# Shaping a nanobody against a bacterial DinB-like protein

The target is a bacterial DinB-like domain-containing protein: MRRRRVVGAKYSARAGGFAGAPRSTMQTPGREGSLSMSRWNELAHFLYGNGFWYADPIREIHGIPEEDLFATPDPGGLCILWHVGHVAHRERLHFEHIIQGADEDGLMPPECEVFGAEWVAAEEVRAAVGSAQEVLEWVRDVRIQSHQYIASLTEEDFHRPAANGPPDLTVAHWVFLTVSHGALHIGRIQLLRNAIAGRRDNPC

The starting nanobody, numbered sequentially along its chain: QVQLQESGGGLVQAGGSLRLSCAASGNTSNIRLMGWYRQAPGKEREFVAGIGRRRAYYADSVKGRFTISRDNAKNTVYLQMNSLKPEDTAVYYCAASSSMSDSAYWGQGTQVTVSS

Folding the sequences together gives this model.
Amino acid sequence: MRRRRVVGAKYSARAGGFAGAPRSTMQTPGREGSLSMSRWNELAHFLYGNGFWYADPIREIHGIPEEDLFATPDPGGLCILWHVGHVAHRERLHFEHIIQGADEDGLMPPECEVFGAEWVAAEEVRAAVGSAQEVLEWVRDVRIQSHQYIASLTEEDFHRPAANGPPDLTVAHWVFLTVSHGALHIGRIQLLRNAIAGRRDNPC
Amino acid sequence: QVQLQESGGGLVQAGGSLRLSCAASGNTSNIRLMGWYRQAPGKEREFVAGIGRRRAYYADSVKGRFTISRDNAKNTVYLQMNSLKPEDTAVYYCAASSSMSDSAYWGQGTQVTVSS
């Protein structure tokens, strides 16, 4: 199957704007014994786990040697590990800080703060993280927490303003911006993976 | 918008020291990562040192000679460069990013020249 070129786009909201503490709103009678699954929740799970899109950056790097996770085919370009970490970085930032109001301080491991910046060279990523394995463990943990969080959201929750986002953006906006952002970087990982594989013409 | 202003560059003899400063102004809330890159004539821009909220890290070529530090109250990052060598000659660029933006902010650069 021919891959489409990925046109990079990033979505972020400016800091500021805070809605009041989340409160349970009145729900329609008849939902009992469990958290209400919403149409938004169903759509988010569809996009994360469905066969049209499989947005798991860990799966996309399966079998890649650690050395190649820091490689880039273009001078000054971002490495594969940066894209993997960046998906998790933005996912955690959006869900924990922007939507839920958690303090940004301490939200990322210190070595993972580098994934929040697009100007970093592969050498900087390597200097900052030390270990790709520890980064990948962190990414997996973030993904698990994100799926648990999405599963906990009710229809009413999706309509609330985010705690730290612009006041006109709701939880739904941030959840689906985050999903779309992840998918864009997965496409870039796939291109980089293929480019690095196609450049292995010298024996080691 | 964030603006970065470098200062402290100049001409110095090998073995000498310089201290670069980079002050961030404008909407500086949520600046998380700051750092220094350099570019020598005819070469690619290369990483020198970076600092997050609590952790500094360095390119191998400058470890033990350069120290990056940060004053969060002033949104200013410093690069103390000791034991300078001719190969440290370059334009030094400050960079910063915020948690709310994928785009980097870059300064205009400051020249460091290390003579033999």

Every structure and outcome here comes from comparing computed predictions, with nothing measured.

## CDR2 and the surroundings of the target's Trp119

Is a nanobody with leucine in place of Gly52 and alanine in place of Ser97 predicted to improve on the starting design? No, it is a large step backward. Gly52, in CDR2, grazes the target's Glu113, while Ser97, in CDR3, rests against the target's Ala117 and Trp119. The mutant has no reliable placement, and neither mutation can be blamed separately. The start remains the incumbent, our best design so far.

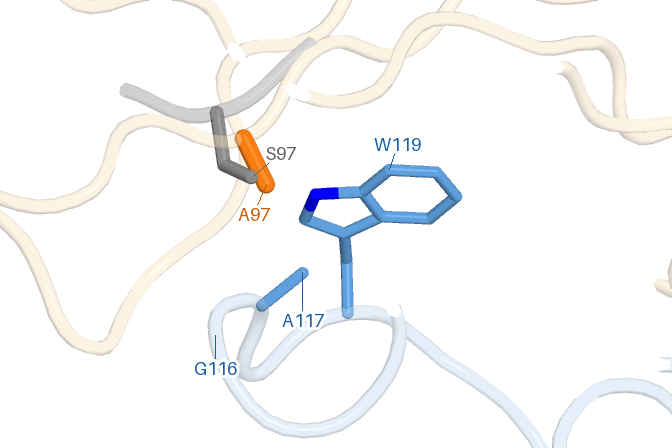
Alanine (orange) in place of Ser97 (gray), laid onto the earlier pose, with target Gly116, Ala117 and Trp119 in blue. Dashes in these pictures mark polar contacts in a single prediction; the text follows the consensus of the predictions, so the two can differ.

Is predicted binding better with valine in place of the binder's Arg55? It is about the same, so the incumbent stays. This CDR2 arginine lies against the target's Pro110 and hydrogen-bonds to its Ala128 backbone. Valine only brushes Pro110, suggesting that arginine's contacts are dispensable or offset by new hydrogen bonds from CDR3.

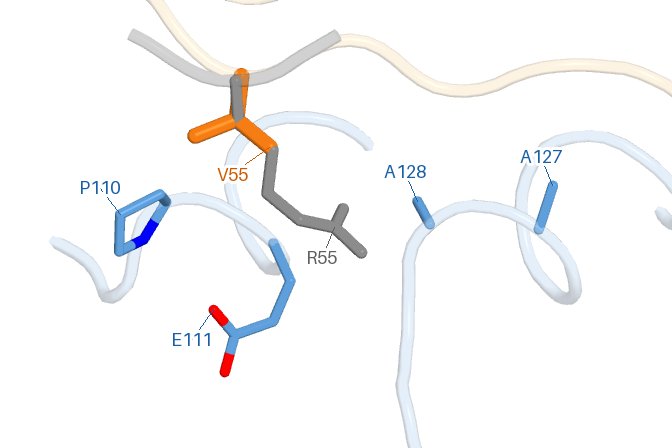
Valine in place of Arg55, with target Pro110 and Ala128.

How does leucine in place of the binder's Gly35 alter modelled recognition? Recognition worsens. This CDR1 glycine just reaches the target's Trp119, and the mutant cannot be placed with confidence. There may be little room for a side chain.

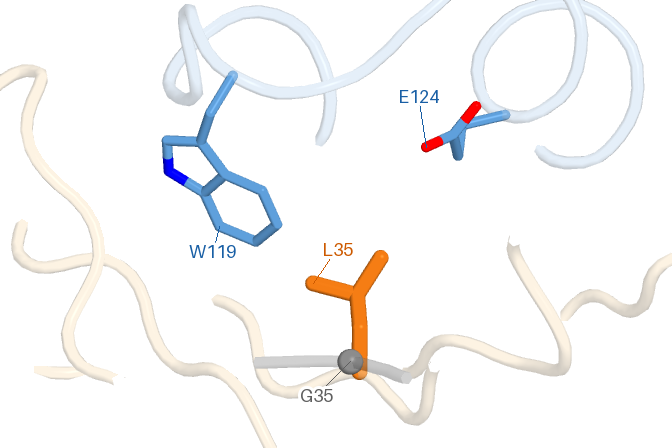
Leucine in place of Gly35, with target Trp119 and Glu124.

Should we expect leucine in place of Ser97 and aspartate in place of Ser98, both in CDR3, to change binding? Yes, the prediction is far worse, with no dependable pose. The serines sit by the target's Trp119 and Gly116, respectively. Added bulk or negative charge could be responsible.

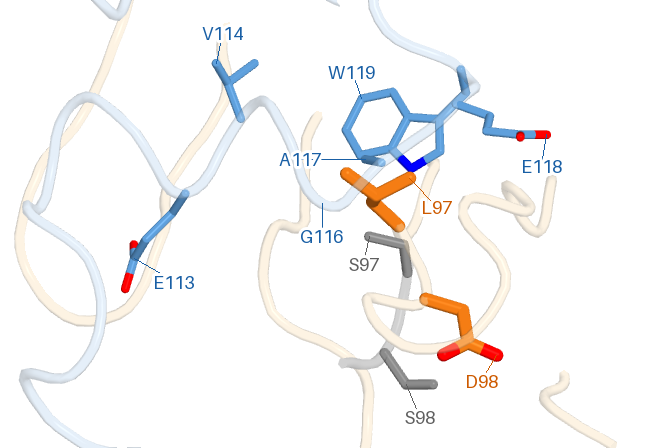
Leucine and aspartate in place of Ser97 and Ser98, laid onto the earlier pose, with target Gly116, Glu118 and Trp119.

Is a binder with tyrosine in place of Arg55 and leucine in place of Tyr57 predicted to beat the incumbent? No, it falls far behind, and its position is uncertain. Tyr57, in CDR2, hydrogen-bonds to the target's Glu124 and lies against its Ala127 and Ala128. Leucine cannot supply that bond, though the other mutation may also matter.

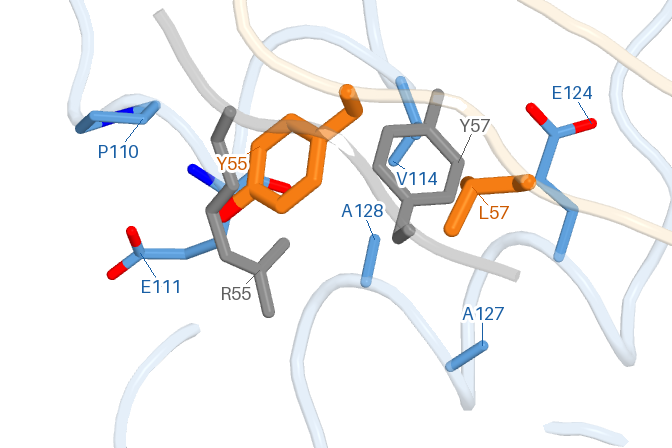
Tyrosine and leucine in place of Arg55 and Tyr57, with target Pro110, Glu124 and Ala128.

Is computed binding better with just methionine in place of the binder's Tyr57? No, it is far worse, and no convincing pose emerges. Flexible methionine lacks both the flat ring and the hydroxyl, which probably seat tyrosine on the target helix carrying Glu124.

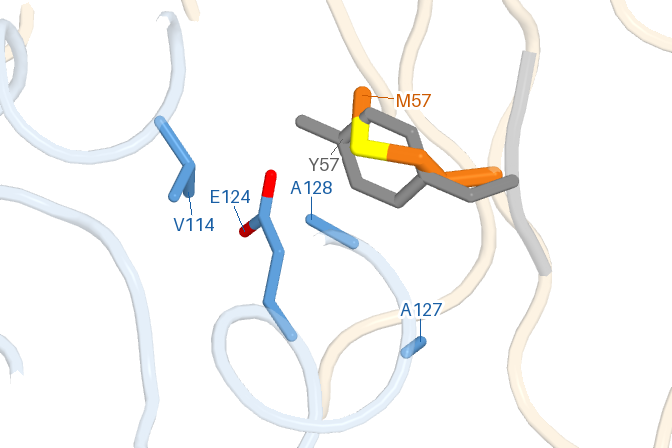
Methionine in place of Tyr57, laid onto the earlier pose, with target Glu124, Ala127 and Ala128.

How does valine in place of Ala96, in CDR3, alter predicted recognition? It worsens sharply, leaving no reliable pose. Alanine's faint contact with the target's Trp119 does not explain so large a loss.

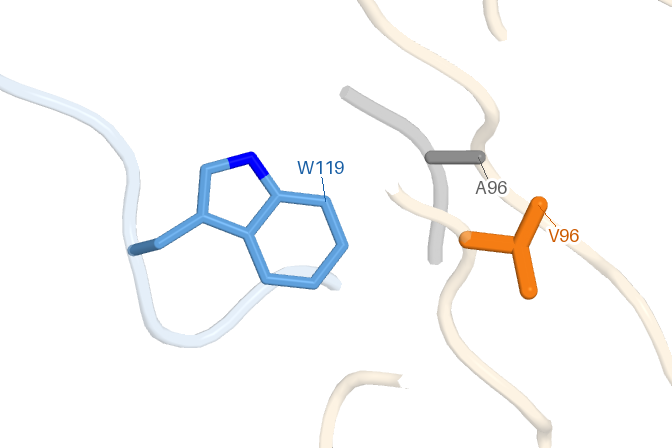
Valine in place of Ala96, with target Trp119.

Should we expect isoleucine in place of the binder's Ser97 to leave binding intact, or change it? Expect a large change for the worse. Serine fits against the target's Ala117 and Trp119, whereas the mutant finds no clear placement. A bulky side chain without a hydroxyl seems unsuitable here.

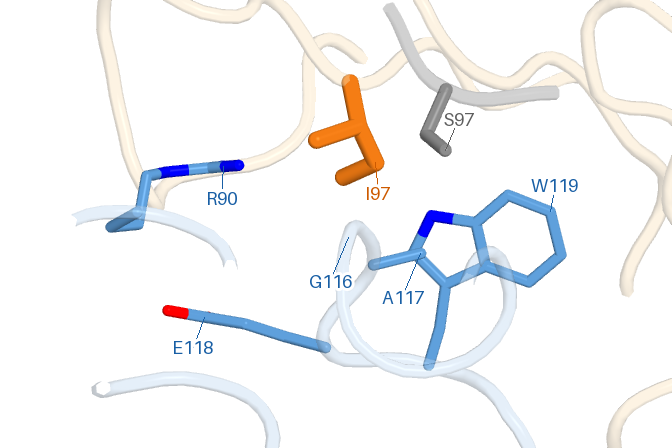
Isoleucine in place of Ser97, with target Ala117, Glu118 and Trp119.

Any predicted binding penalty from tyrosine in place of the binder's Gly35 and phenylalanine in place of its Tyr57? Yes, a heavy one, with no trustworthy pose. One mutation adds a ring near the target's Trp119; the other removes the hydroxyl bonded to its Glu124. We cannot tell what losing the hydroxyl alone costs.

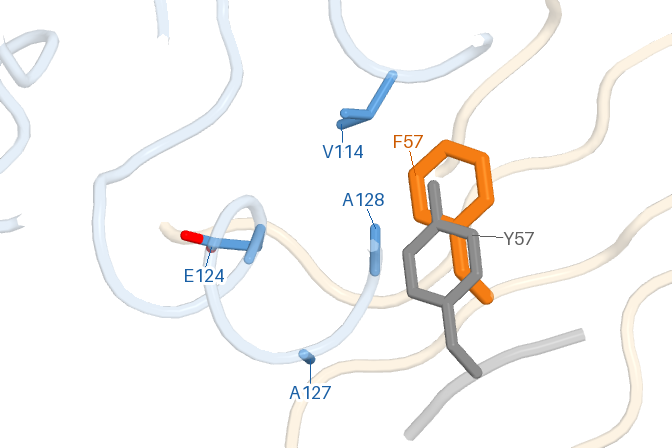
Phenylalanine in place of Tyr57, with target Val114, Glu124 and Ala128.

Is histidine in place of the binder's Arg55 predicted to improve on the incumbent? Yes, greatly, and this mutant becomes the incumbent. Histidine keeps arginine's contact with the target's Pro110 and bond to its Ala128 backbone, and adds packing against its Glu111. The compact polar ring may fit this surface better than arginine or valine, outweighing contacts lost elsewhere with the target's Glu113 and Ala121.

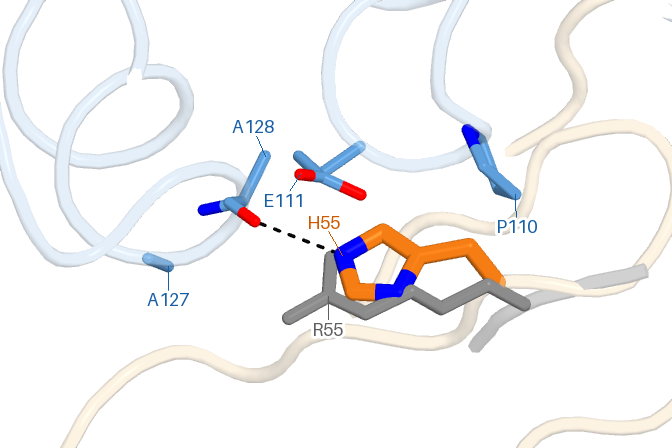
Histidine in place of Arg55, with target Pro110, Glu111 and Ala128.

## Charged and polar contacts of CDR2 and CDR3

Is predicted binding better with lysine in place of the binder's Arg53 and glutamate in place of its Asp102? Better, yes, and both join His55 in the incumbent. Arg53 forms a salt bridge with the target's Asp105; Asp102 forms one with the target's Arg90 but lies near its like-charged Glu118. The replacements only skim Asp105 and Glu118. Reduced repulsion might help, but with both bridges gone, the contacts do not readily explain the gain.

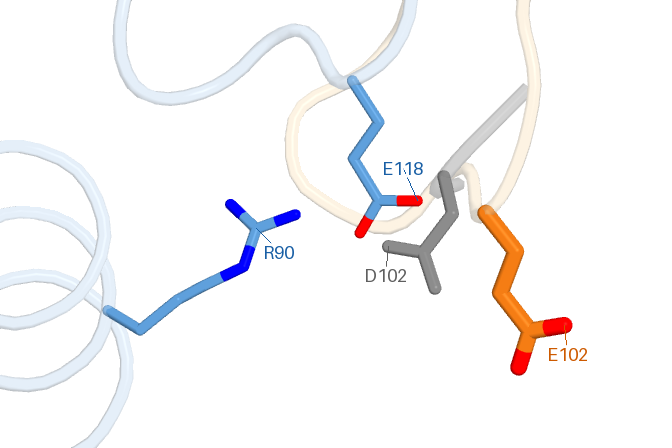
Glutamate in place of Asp102, with target Arg90 and Glu118.

How does leucine in place of the binder's Ser97, now alone, alter modelled recognition? Recognition becomes far worse. Leucine touches the target's Ala117 and Trp119 but forfeits the hydrogen bond that serine makes to Trp119 in this incumbent. The binder's Tyr57 also loses its bond to the target's Glu124, so the bulk may disturb the wider fit.

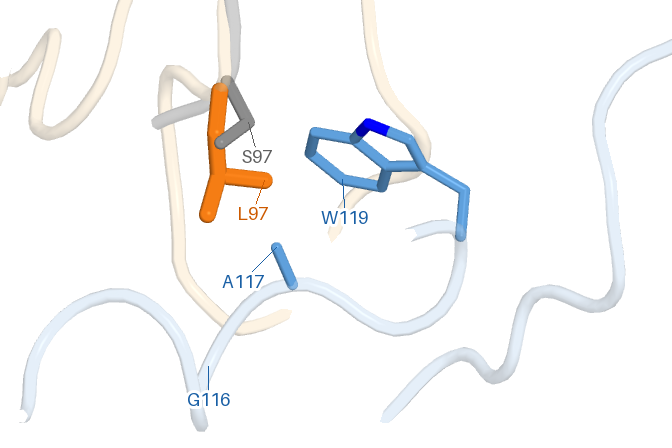
Leucine in place of Ser97, with the old binder laid onto the new pose beside target Ala117 and Trp119.

## CDR1 and the target's helices

Should we expect tyrosine in place of the binder's Arg32 and aspartate in place of its Ser97 to change binding? Yes, it is predicted to be much worse, and the pose shifts. Arg32, in CDR1, forms salt bridges with the target's Asp105 and Glu113; tyrosine instead hydrogen-bonds to the target's His89 and leans on its Glu113 and Gly116. Aspartate loses serine's bond to the target's Trp119 and approaches its Glu124. Repulsion is plausible, but neither mutation is isolated.

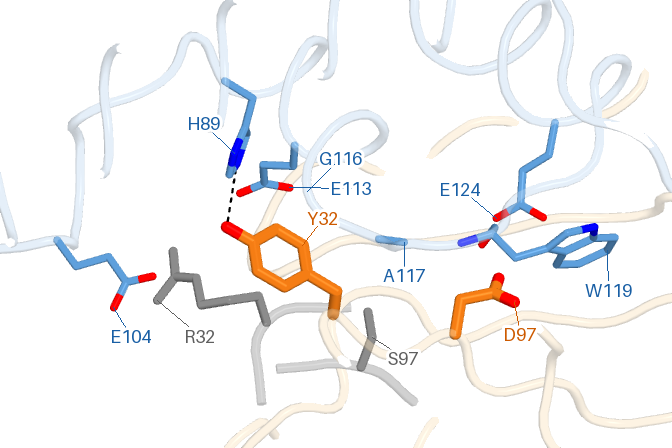
Tyrosine and aspartate in place of Arg32 and Ser97, with target His89, Glu113, Trp119 and Glu124.

Any computed binding penalty from serine in place of Leu33, in CDR1? Yes, a large one. Leucine nestles against the target's Val114 and Trp119, while the mutant has no dependable placement. Small, polar serine probably cannot cover this hydrophobic patch.

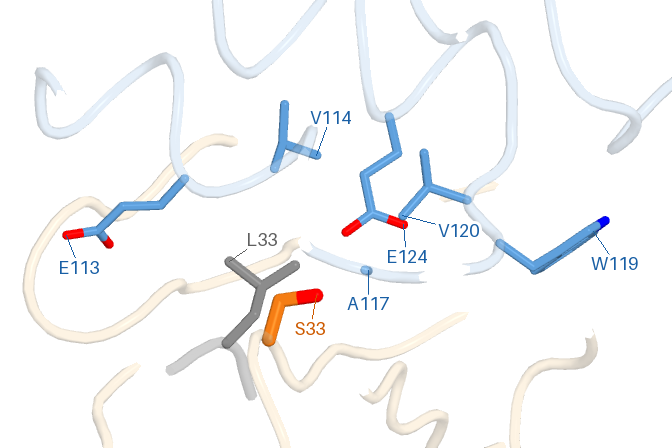
Serine in place of Leu33, with target Val114 and Trp119.

Is leucine in place of the binder's Tyr57, by itself, predicted to be an improvement? No, it is a major setback, without a credible pose. As with methionine, hydrophobicity apparently cannot replace tyrosine's ring and its bond to the target's Glu124.

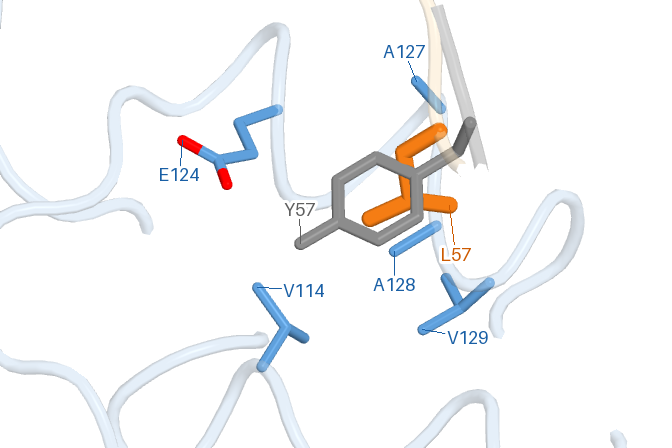
Leucine in place of Tyr57, laid onto the earlier pose, with target Glu124, Ala127 and Ala128.

Is predicted binding better with valine in place of the binder's Arg32? Better, yes, and the mutation is kept. Valine trades salt bridges with the target's Asp105 and Glu113 for contact with its Ala117. The pose shifts: the binder's Leu33 gains the target's Ala117 and Val120 but, along with the binder's Tyr37 and Ala95, leaves the target's Trp119. The rearranged nonpolar packing may repay these losses.

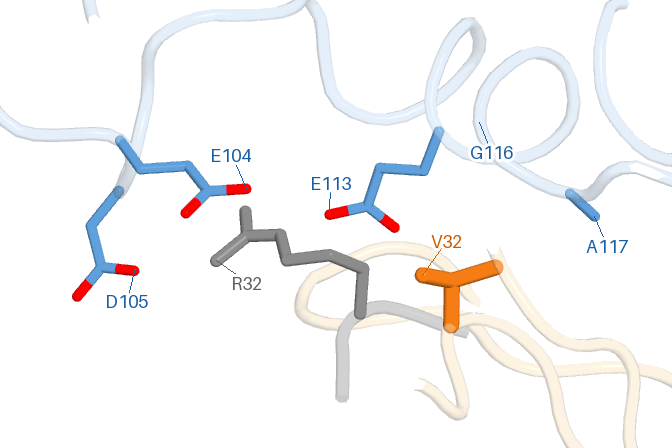
Valine in place of Arg32, with target Asp105, Glu113 and Ala117.

## The whole interface

The best design carries Val32, Lys53, His55 and Glu102. Its interface is confidently modelled, and it is predicted to bind far better than the start.

Its sequence: QVQLQESGGGLVQAGGSLRLSCAASGNTSNIVLMGWYRQAPGKEREFVAGIGKRHAYYADSVKGRFTISRDNAKNTVYLQMNSLKPEDTAVYYCAASSSMSESAYWGQGTQVTVSS

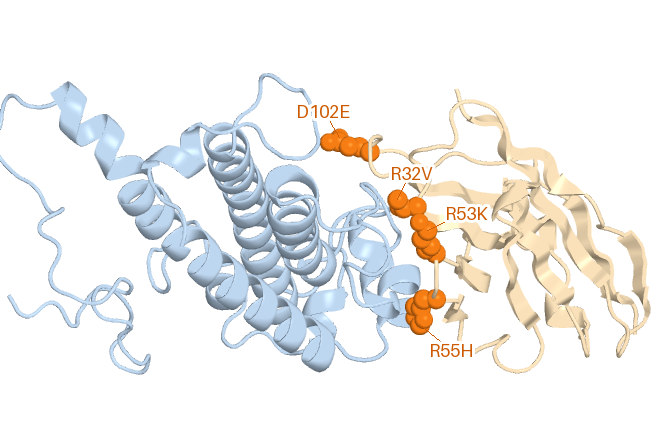
The final complex, with the target pale blue, the binder pale orange and side chains that differ from the start as orange spheres.

What does this target want? In CDR2, the predictions favor tyrosine at 57, bonded to the target's Glu124, and histidine at 55, against its Pro110, Glu111 and Ala128. In CDR1, they favor nonpolar Val32 and Leu33 over the target's Val114, Ala117 and Val120. In CDR3, they favor a small, hydrogen-bonding serine at 97 beside the target's Trp119. Framework aromatics Tyr37, Phe47 and Trp106 also make contact, though no mutant tests them, and the binder's Lys53 and Glu102 are supported only as a pair.

The predictions discourage extra bulk at binder positions 35, 96 and 97, a small polar residue at 33, and nonaromatic hydrophobic replacements at 57. They also caution against preserving every salt bridge, since a design here can give up several and still improve.